# Side-chain swaps in a minibinder against a THAP4-like β-barrel protein

The target was the THAP4-like heme-binding beta-barrel domain-containing protein from *Psychromonas*.

Target sequence: MKAIDETNYGPLSDLIGTWEGNRGEDIAPEPSGTEVNSYYETIEFKGLGETENAESQLLSVIVYSQEVRRNSSGKLIHHETGYWLWEQGSDTVMHSLTIPRGMCVLAAGGFEKTASSATLNVEASIDEQDWQIIQSPFMVKKAKLSAYSQQVNISKDQLSYTQTMLLDIYGKSFEHTDKNVLTRTD

Starting binder sequence: GEMTLEEFWDRMMALSKKVDEQGGATEEDIQAMKDLLAEFPPKDEDMDLAMLAEDALQQLIAAAEEQLAQ

Co-folded model of the target and the binder:
Amino acid sequence: MKAIDETNYGPLSDLIGTWEGNRGEDIAPEPSGTEVNSYYETIEFKGLGETENAESQLLSVIVYSQEVRRNSSGKLIHHETGYWLWEQGSDTVMHSLTIPRGMCVLAAGGFEKTASSATLNVEASIDEQDWQIIQSPFMVKKAKLSAYSQQVNISKDQLSYTQTMLLDIYGKSFEHTDKNVLTRTD
Amino acid sequence: GEMTLEEFWDRMMALSKKVDEQGGATEEDIQAMKDLLAEFPPKDEDMDLAMLAEDALQQLIAAAEEQLAQ
């Protein structure tokens, strides 16, 4: 008999589950003519229930992992893990993540929720005091992330995101926006 | 590929700068971008930075092709 998670996840509830999608166009096409995207992306969100924090903050907690692999080789190109948090009863969500290049982000923002969908907006910046980006000295020197924002749109069967990053890569400034649309597979 | 990721990035940014300075891409510029993309992946492929570089160059090519078609 399995325990039933009765936690109120609020605006985060539709995240729970496994999501898959493709992105990029494969520039080295197979002679067969098969259309193959460059990358395959999987995101898994698991509900962890709630945490009573310092006796006064009640947080709904989702842990997640994201993998992006190159379709041609199966090579893991991007891995990310972290949390989505909702302070119960509030209009605030938090998003923490770590990437195995020596960097972490703690971002925060708001949400809009309807009966059938949710939109989450979070941001962090090295210029903010609270919602921050922490990076190893090597990353600051070679691939510095100075601002991060993400909008996530969730419905029962579709998850899409737009992520914008302000970067200094190999000493050159660059603003990058990354998007994908994923479908639920469970 | 034989190119390092930093060299790939430098060449991509140089192409982008050239296109900006001349007010748009030529057919030769688009071919140079495609030739650069064909050298992917770099020999020192970094997980996230390689994917970012590939995506950025593909977006640059797409924008240049759209601009030239007008």

Every structure and binding outcome described here was predicted by computation rather than measured.

## Round 1: D to E at position 10, L to I at position 49

Together, these swaps left predicted affinity about level with the starting design, which remained the running best. The model could not place the starting binder reliably on the target. In the variant, binder E10 in helix 1 grazed target K172, and binder I49 in helix 3 rested against target A143. Both swaps preserved the chemical character of the side chain, and these contacts brought no evident benefit.

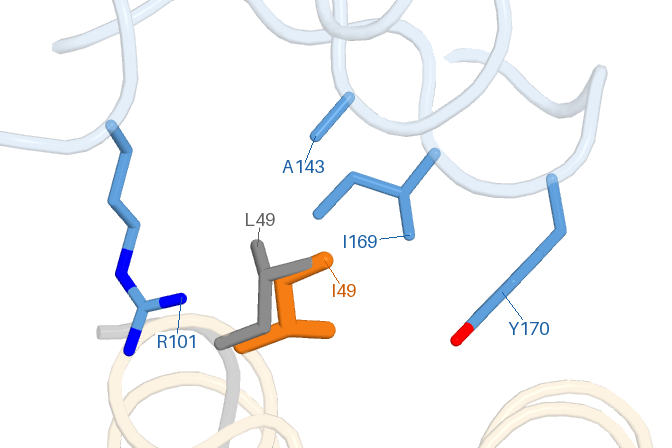
The L to I swap at position 49, with the old side chain in gray, the new one in orange and target R101, A143, I169 and Y170 in blue. The close-ups each come from a single predicted structure, whose polar contacts are dashed; the discussion ignores those that don't recur across predictions.

## Round 2: M to L at position 51, E to R at position 54

This pair of helix 3 swaps was predicted neither to strengthen nor to weaken binding, and was set aside. Binder L51 brushed target H176, while binder R54 just reached target E25, D26 and I27. Arginine can pair with acidic side chains, but these contacts were only glancing.

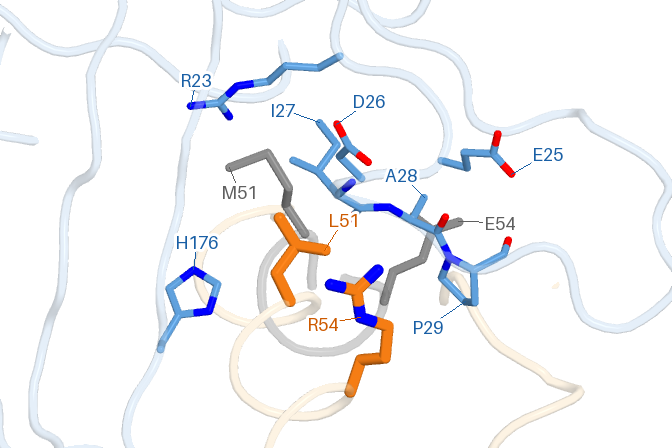
The swaps M to L at position 51 and E to R at position 54, with target residues including E25, D26, I27 and H176.

## Round 3: L to V at position 37

By the model, valine at this helix 2 position made the design no more likely to bind. Neither the leucine nor the shorter valine gave a dependable pose, so the starting design was kept.

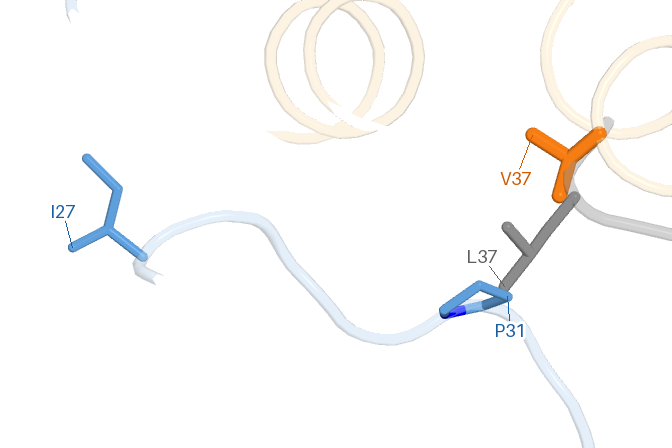
The L to V swap at position 37, with target I27 and P31.

## Round 4: A to T at position 50

Predicted affinity was essentially unchanged with threonine at position 50, and the swap was dropped. It added a hydroxyl group and a branch to this helix 3 side chain, but the binder's placement stayed uncertain.

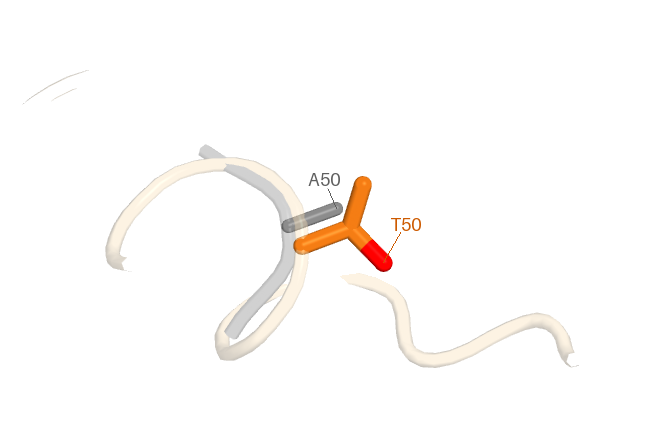
The A to T swap at position 50, with no target residue near enough to be drawn.

## Round 5: E to Y at position 6

Tyrosine at position 6 made little difference to predicted binding and was not retained. Trading a negative charge in helix 1 for an aromatic ring left the complex unresolved, with no trustworthy contacts to compare.

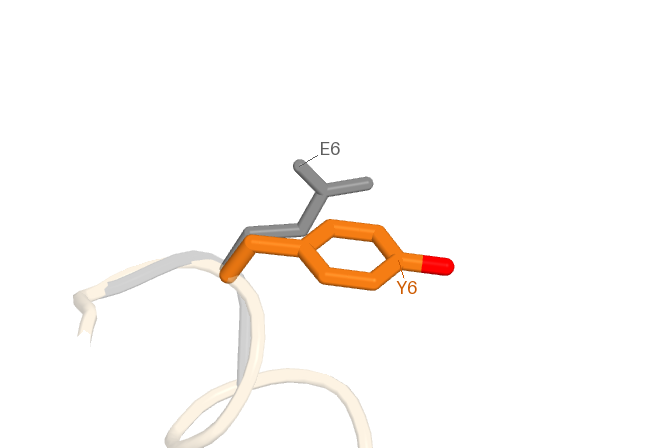
The E to Y swap at position 6, with the old binder laid onto the new pose and no target residue within drawing range.

## Round 6: Q to H at position 58

The H58 variant was about as likely to bind as the running best, by the model, and did not replace it. Neither an amide nor an imidazole at this helix 3 site yielded a well-defined complex.

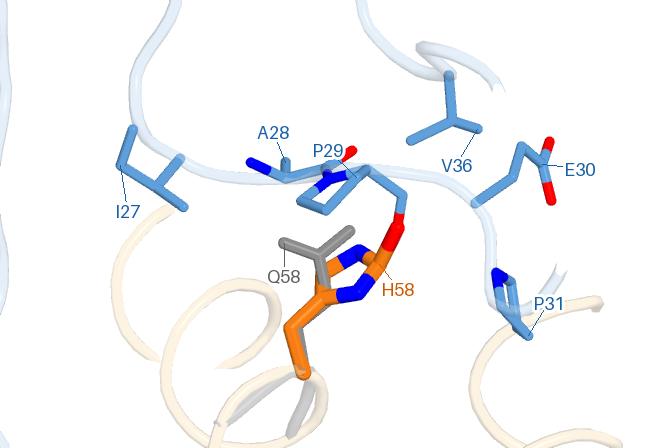
The Q to H swap at position 58, with the old binder superimposed on the new pose and target I27 through P31 and V36 shown.

## Round 7: E to I at position 6, M to Y at position 51

These two swaps had no clear effect on predicted affinity, and neither was carried forward. Binder I6 made no lasting contact with the target, whereas binder Y51 in helix 3 lay against target Y39 and I77. Those are plausible partners for an aromatic ring, yet the contact did not translate into an advantage over the starting design.

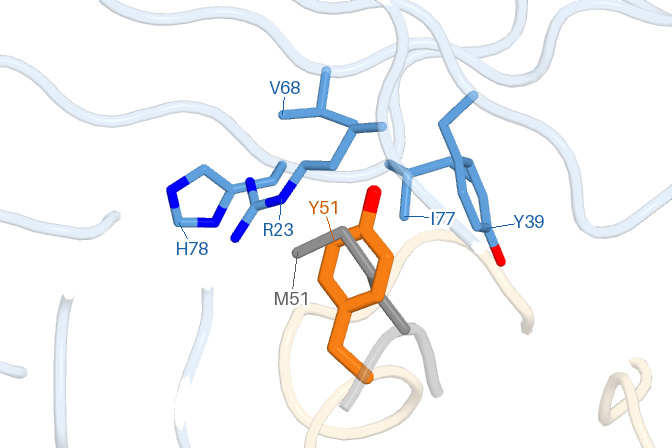
The M to Y swap at position 51, with target R23, Y39, V68, I77 and H78.

## Round 8: E to D at position 54

With aspartate at position 54, predicted binding stayed much the same, and the starting design remained the running best. The swap shortened an acidic helix 3 side chain by one methylene group, and the pose was still indeterminate.

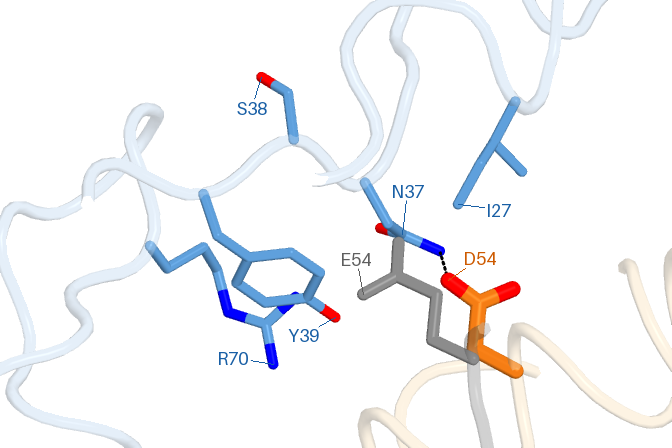
The E to D swap at position 54, with target I27, N37, S38, Y39 and R70.

## Round 9: W to M at position 9

Methionine at position 9 was predicted to strengthen binding greatly, and this variant became the running best. The binder now adopted a defined pose, in which M9 in helix 1 lightly touched target K142, I169 and Y170. Such slight contacts seemed insufficient to explain so large a gain. More plausibly, the rigid, bulky tryptophan had prevented helix 1 from settling beside these residues, whereas the slimmer, flexible methionine could be accommodated.

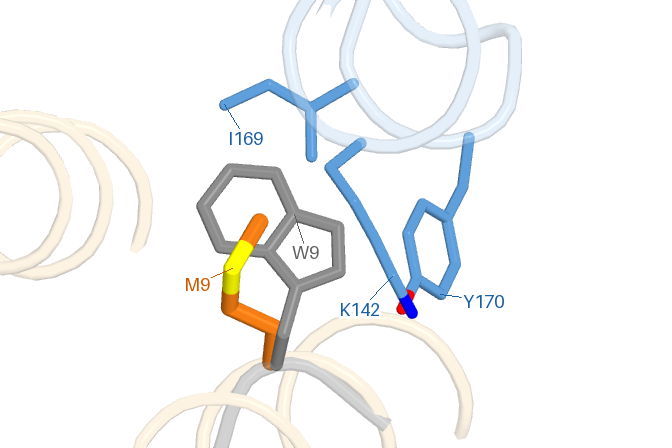
The W to M swap at position 9, with the old binder laid onto the new pose and target K142, I169 and Y170 shown.

## Round 10: A to W at position 56

Predicted affinity decreased sharply with tryptophan at position 56, so alanine was kept. In the running best, binder A56 in helix 3 sat against target F174; after the swap, the binder could no longer be placed reliably. A methyl group lets a helix approach an aromatic ring closely, and there was probably no room for an indole in its place.

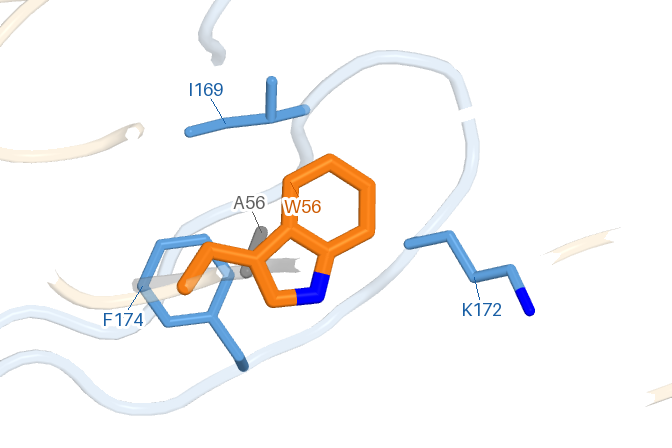
The A to W swap at position 56, with target I169, K172 and F174.

## Round 11: E to F at position 45

Phenylalanine at position 45 was predicted neither to improve nor to impair binding, and was not adopted. Binder E45, in a loop, had only skimmed target K75, while F45 leaned on it more fully. A ring can cover the aliphatic part of a lysine, but that may merely have offset the loss of a weak charge attraction.

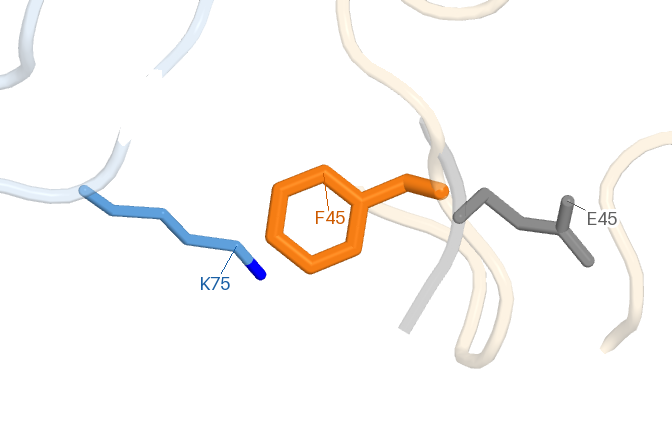
The E to F swap at position 45, with target K75.

## Round 12: L to T at position 52, Q to K at position 59

The double swap was predicted to impair binding severely, and the running best stood. In helix 3, binder L52 had nestled against target L167 and H176, but the smaller, more polar T52 reached only L167. Binder K59 preserved the hydrogen bond that Q59 had made to the backbone of target E175, but lost the contact with target F174.

A new salt bridge between binder D10 and target K142 did not compensate. Thinner packing against the target's strands was a likely cause, although the effects of the two swaps could not be separated.

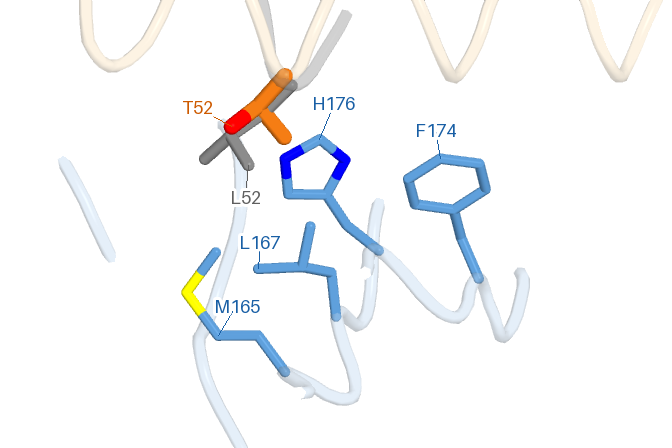
The L to T swap at position 52, with target M165, L167, F174 and H176.

## Round 13: Q to W at position 59

With tryptophan at position 59, the design was far less likely to bind, by the model, and the swap was discarded. Binder Q59 had both lain along target F174 and hydrogen-bonded to the backbone of target E175, whereas the W59 variant had no settled pose. Glutamine's slender chain and polar tip apparently suited this double role better than a large ring did.

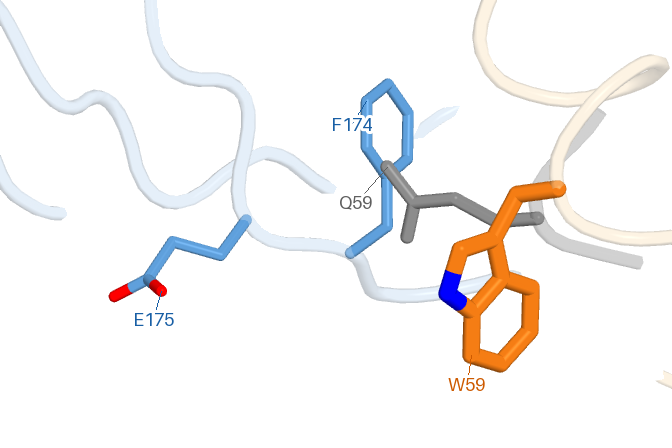
The Q to W swap at position 59, with target F174 and E175.

## Round 14: P to E at position 41

Predicted affinity increased with glutamate at position 41, which joined M9 in the running best. Neither proline nor glutamate at this loop position engaged the target consistently. However, nearby binder D44 gained a salt bridge with target R70 and came to rest against target K75 and I77. The benefit therefore appeared indirect, perhaps because removing proline's backbone constraint let the loop adjust.

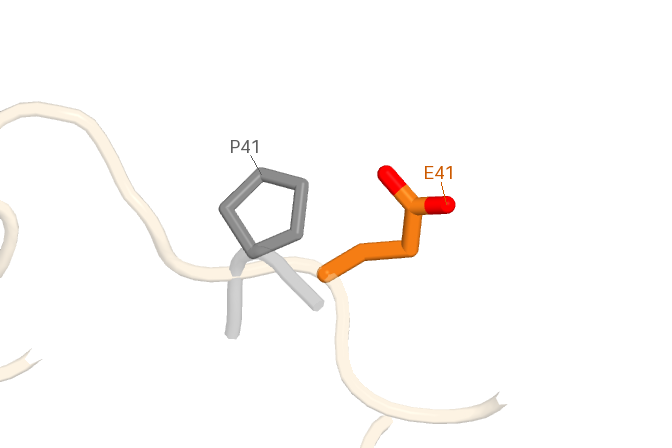
The P to E swap at position 41, with no target residue close enough to be shown.

## Round 15: A to T at position 56

Threonine at position 56 was predicted to weaken binding, leaving the running best as it was. Binder T56 kept alanine's contact with target F174 and added one with target I169, but binder L60 parted from target K172. The branched side chain may have nudged helix 3 away. As with the larger loss for tryptophan, this suggested that space here was limited.

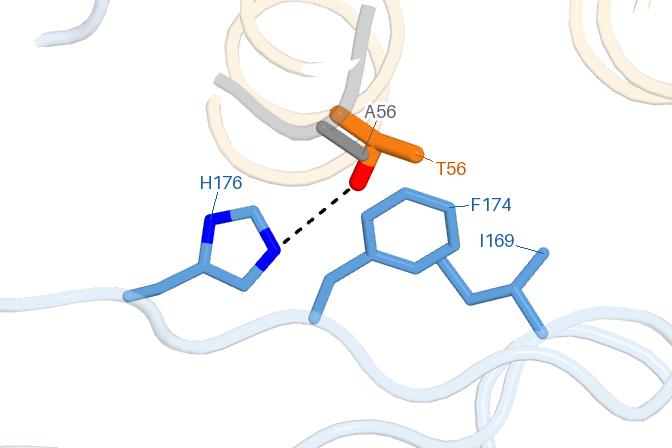
The A to T swap at position 56, with target I169, F174 and H176.

## Round 16: M to A at position 12, M to E at position 13

These helix 1 swaps were together predicted to improve binding, and both entered the running best. Binder M12 had grazed target I169, and binder M13 had lain across target I169, Y170, K172 and F174. After the swaps the pose shifted, and binder M9, A12 and E13 all gathered against target Y170.

Binder D10 exchanged a hydrogen bond to target Y170 for a salt bridge with target K142. The hydrogen bond from binder S16 moved from target K172 to the backbone of target Y170, and binder D44 lost contact with target I77. Reduced hydrophobic bulk may have let helix 1 reseat, but neither swap was tested alone.

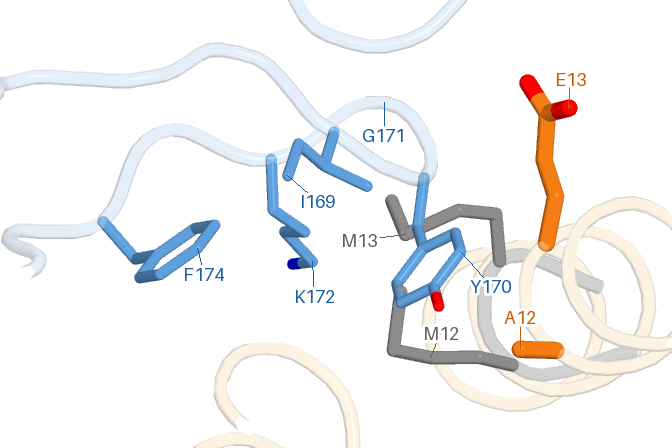
The swaps M to A at position 12 and M to E at position 13, with target I169, Y170, G171, K172 and F174.

## The design carrying M9, A12, E13 and E41

The overall best design combined W to M at position 9, M to A at position 12, M to E at position 13 and P to E at position 41. By the model, it was far more likely to bind than the starting design, and its interface was predicted with confidence.

Final binder sequence: GEMTLEEFMDRAEALSKKVDEQGGATEEDIQAMKDLLAEFEPKDEDMDLAMLAEDALQQLIAAAEEQLAQ

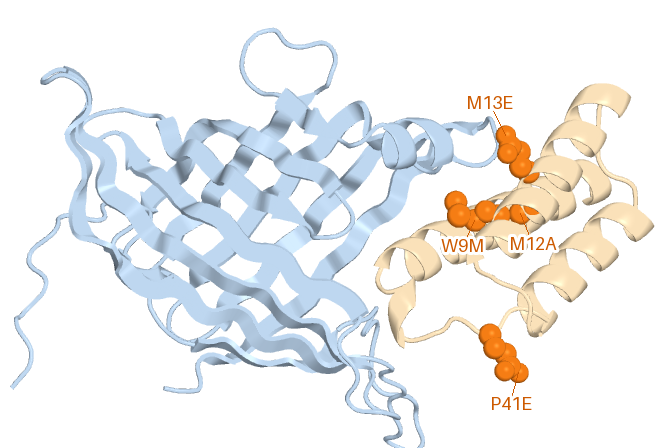
The whole final complex, with the target in pale blue, the binder in pale orange and side chains that differ from the start as orange spheres.

## What the predictions favored against this target

The predictions favored a close fit of helix 3 against the target's strands. Binder L52 covered target L167 and H176, binder A56 fitted against target I169, Y170 and F174, and binder Q59 spanned target F174 and the E175 backbone. Binder D48 hydrogen-bonded to target I77 and H78 and paired with target R101, while binder D55 hydrogen-bonded to target H176, although neither aspartate was varied. Binder M47, L49, M51 and L60 supplied further packing.

In helix 1, the favored arrangement placed binder M9, A12, E13 and S16 around target Y170. Acidic residues met the flanking lysines, with binder E6 and D10 pairing with target K142, and binder D20 with target K172. The neutral swaps at binder positions 6, 10, 49 and 51 were made before a reliable pose existed, so they said little about what this interface would tolerate.

Overall, the predictions favored a binder with a flexible hydrophobic side chain at position 9, a very small one at 56, and glutamate over proline at 41, along with leucine at 52 and glutamine at 59. They disfavored tryptophan at 9, 56 or 59, even the modest bulk of threonine at 56, and the combination of threonine at 52 with lysine at 59.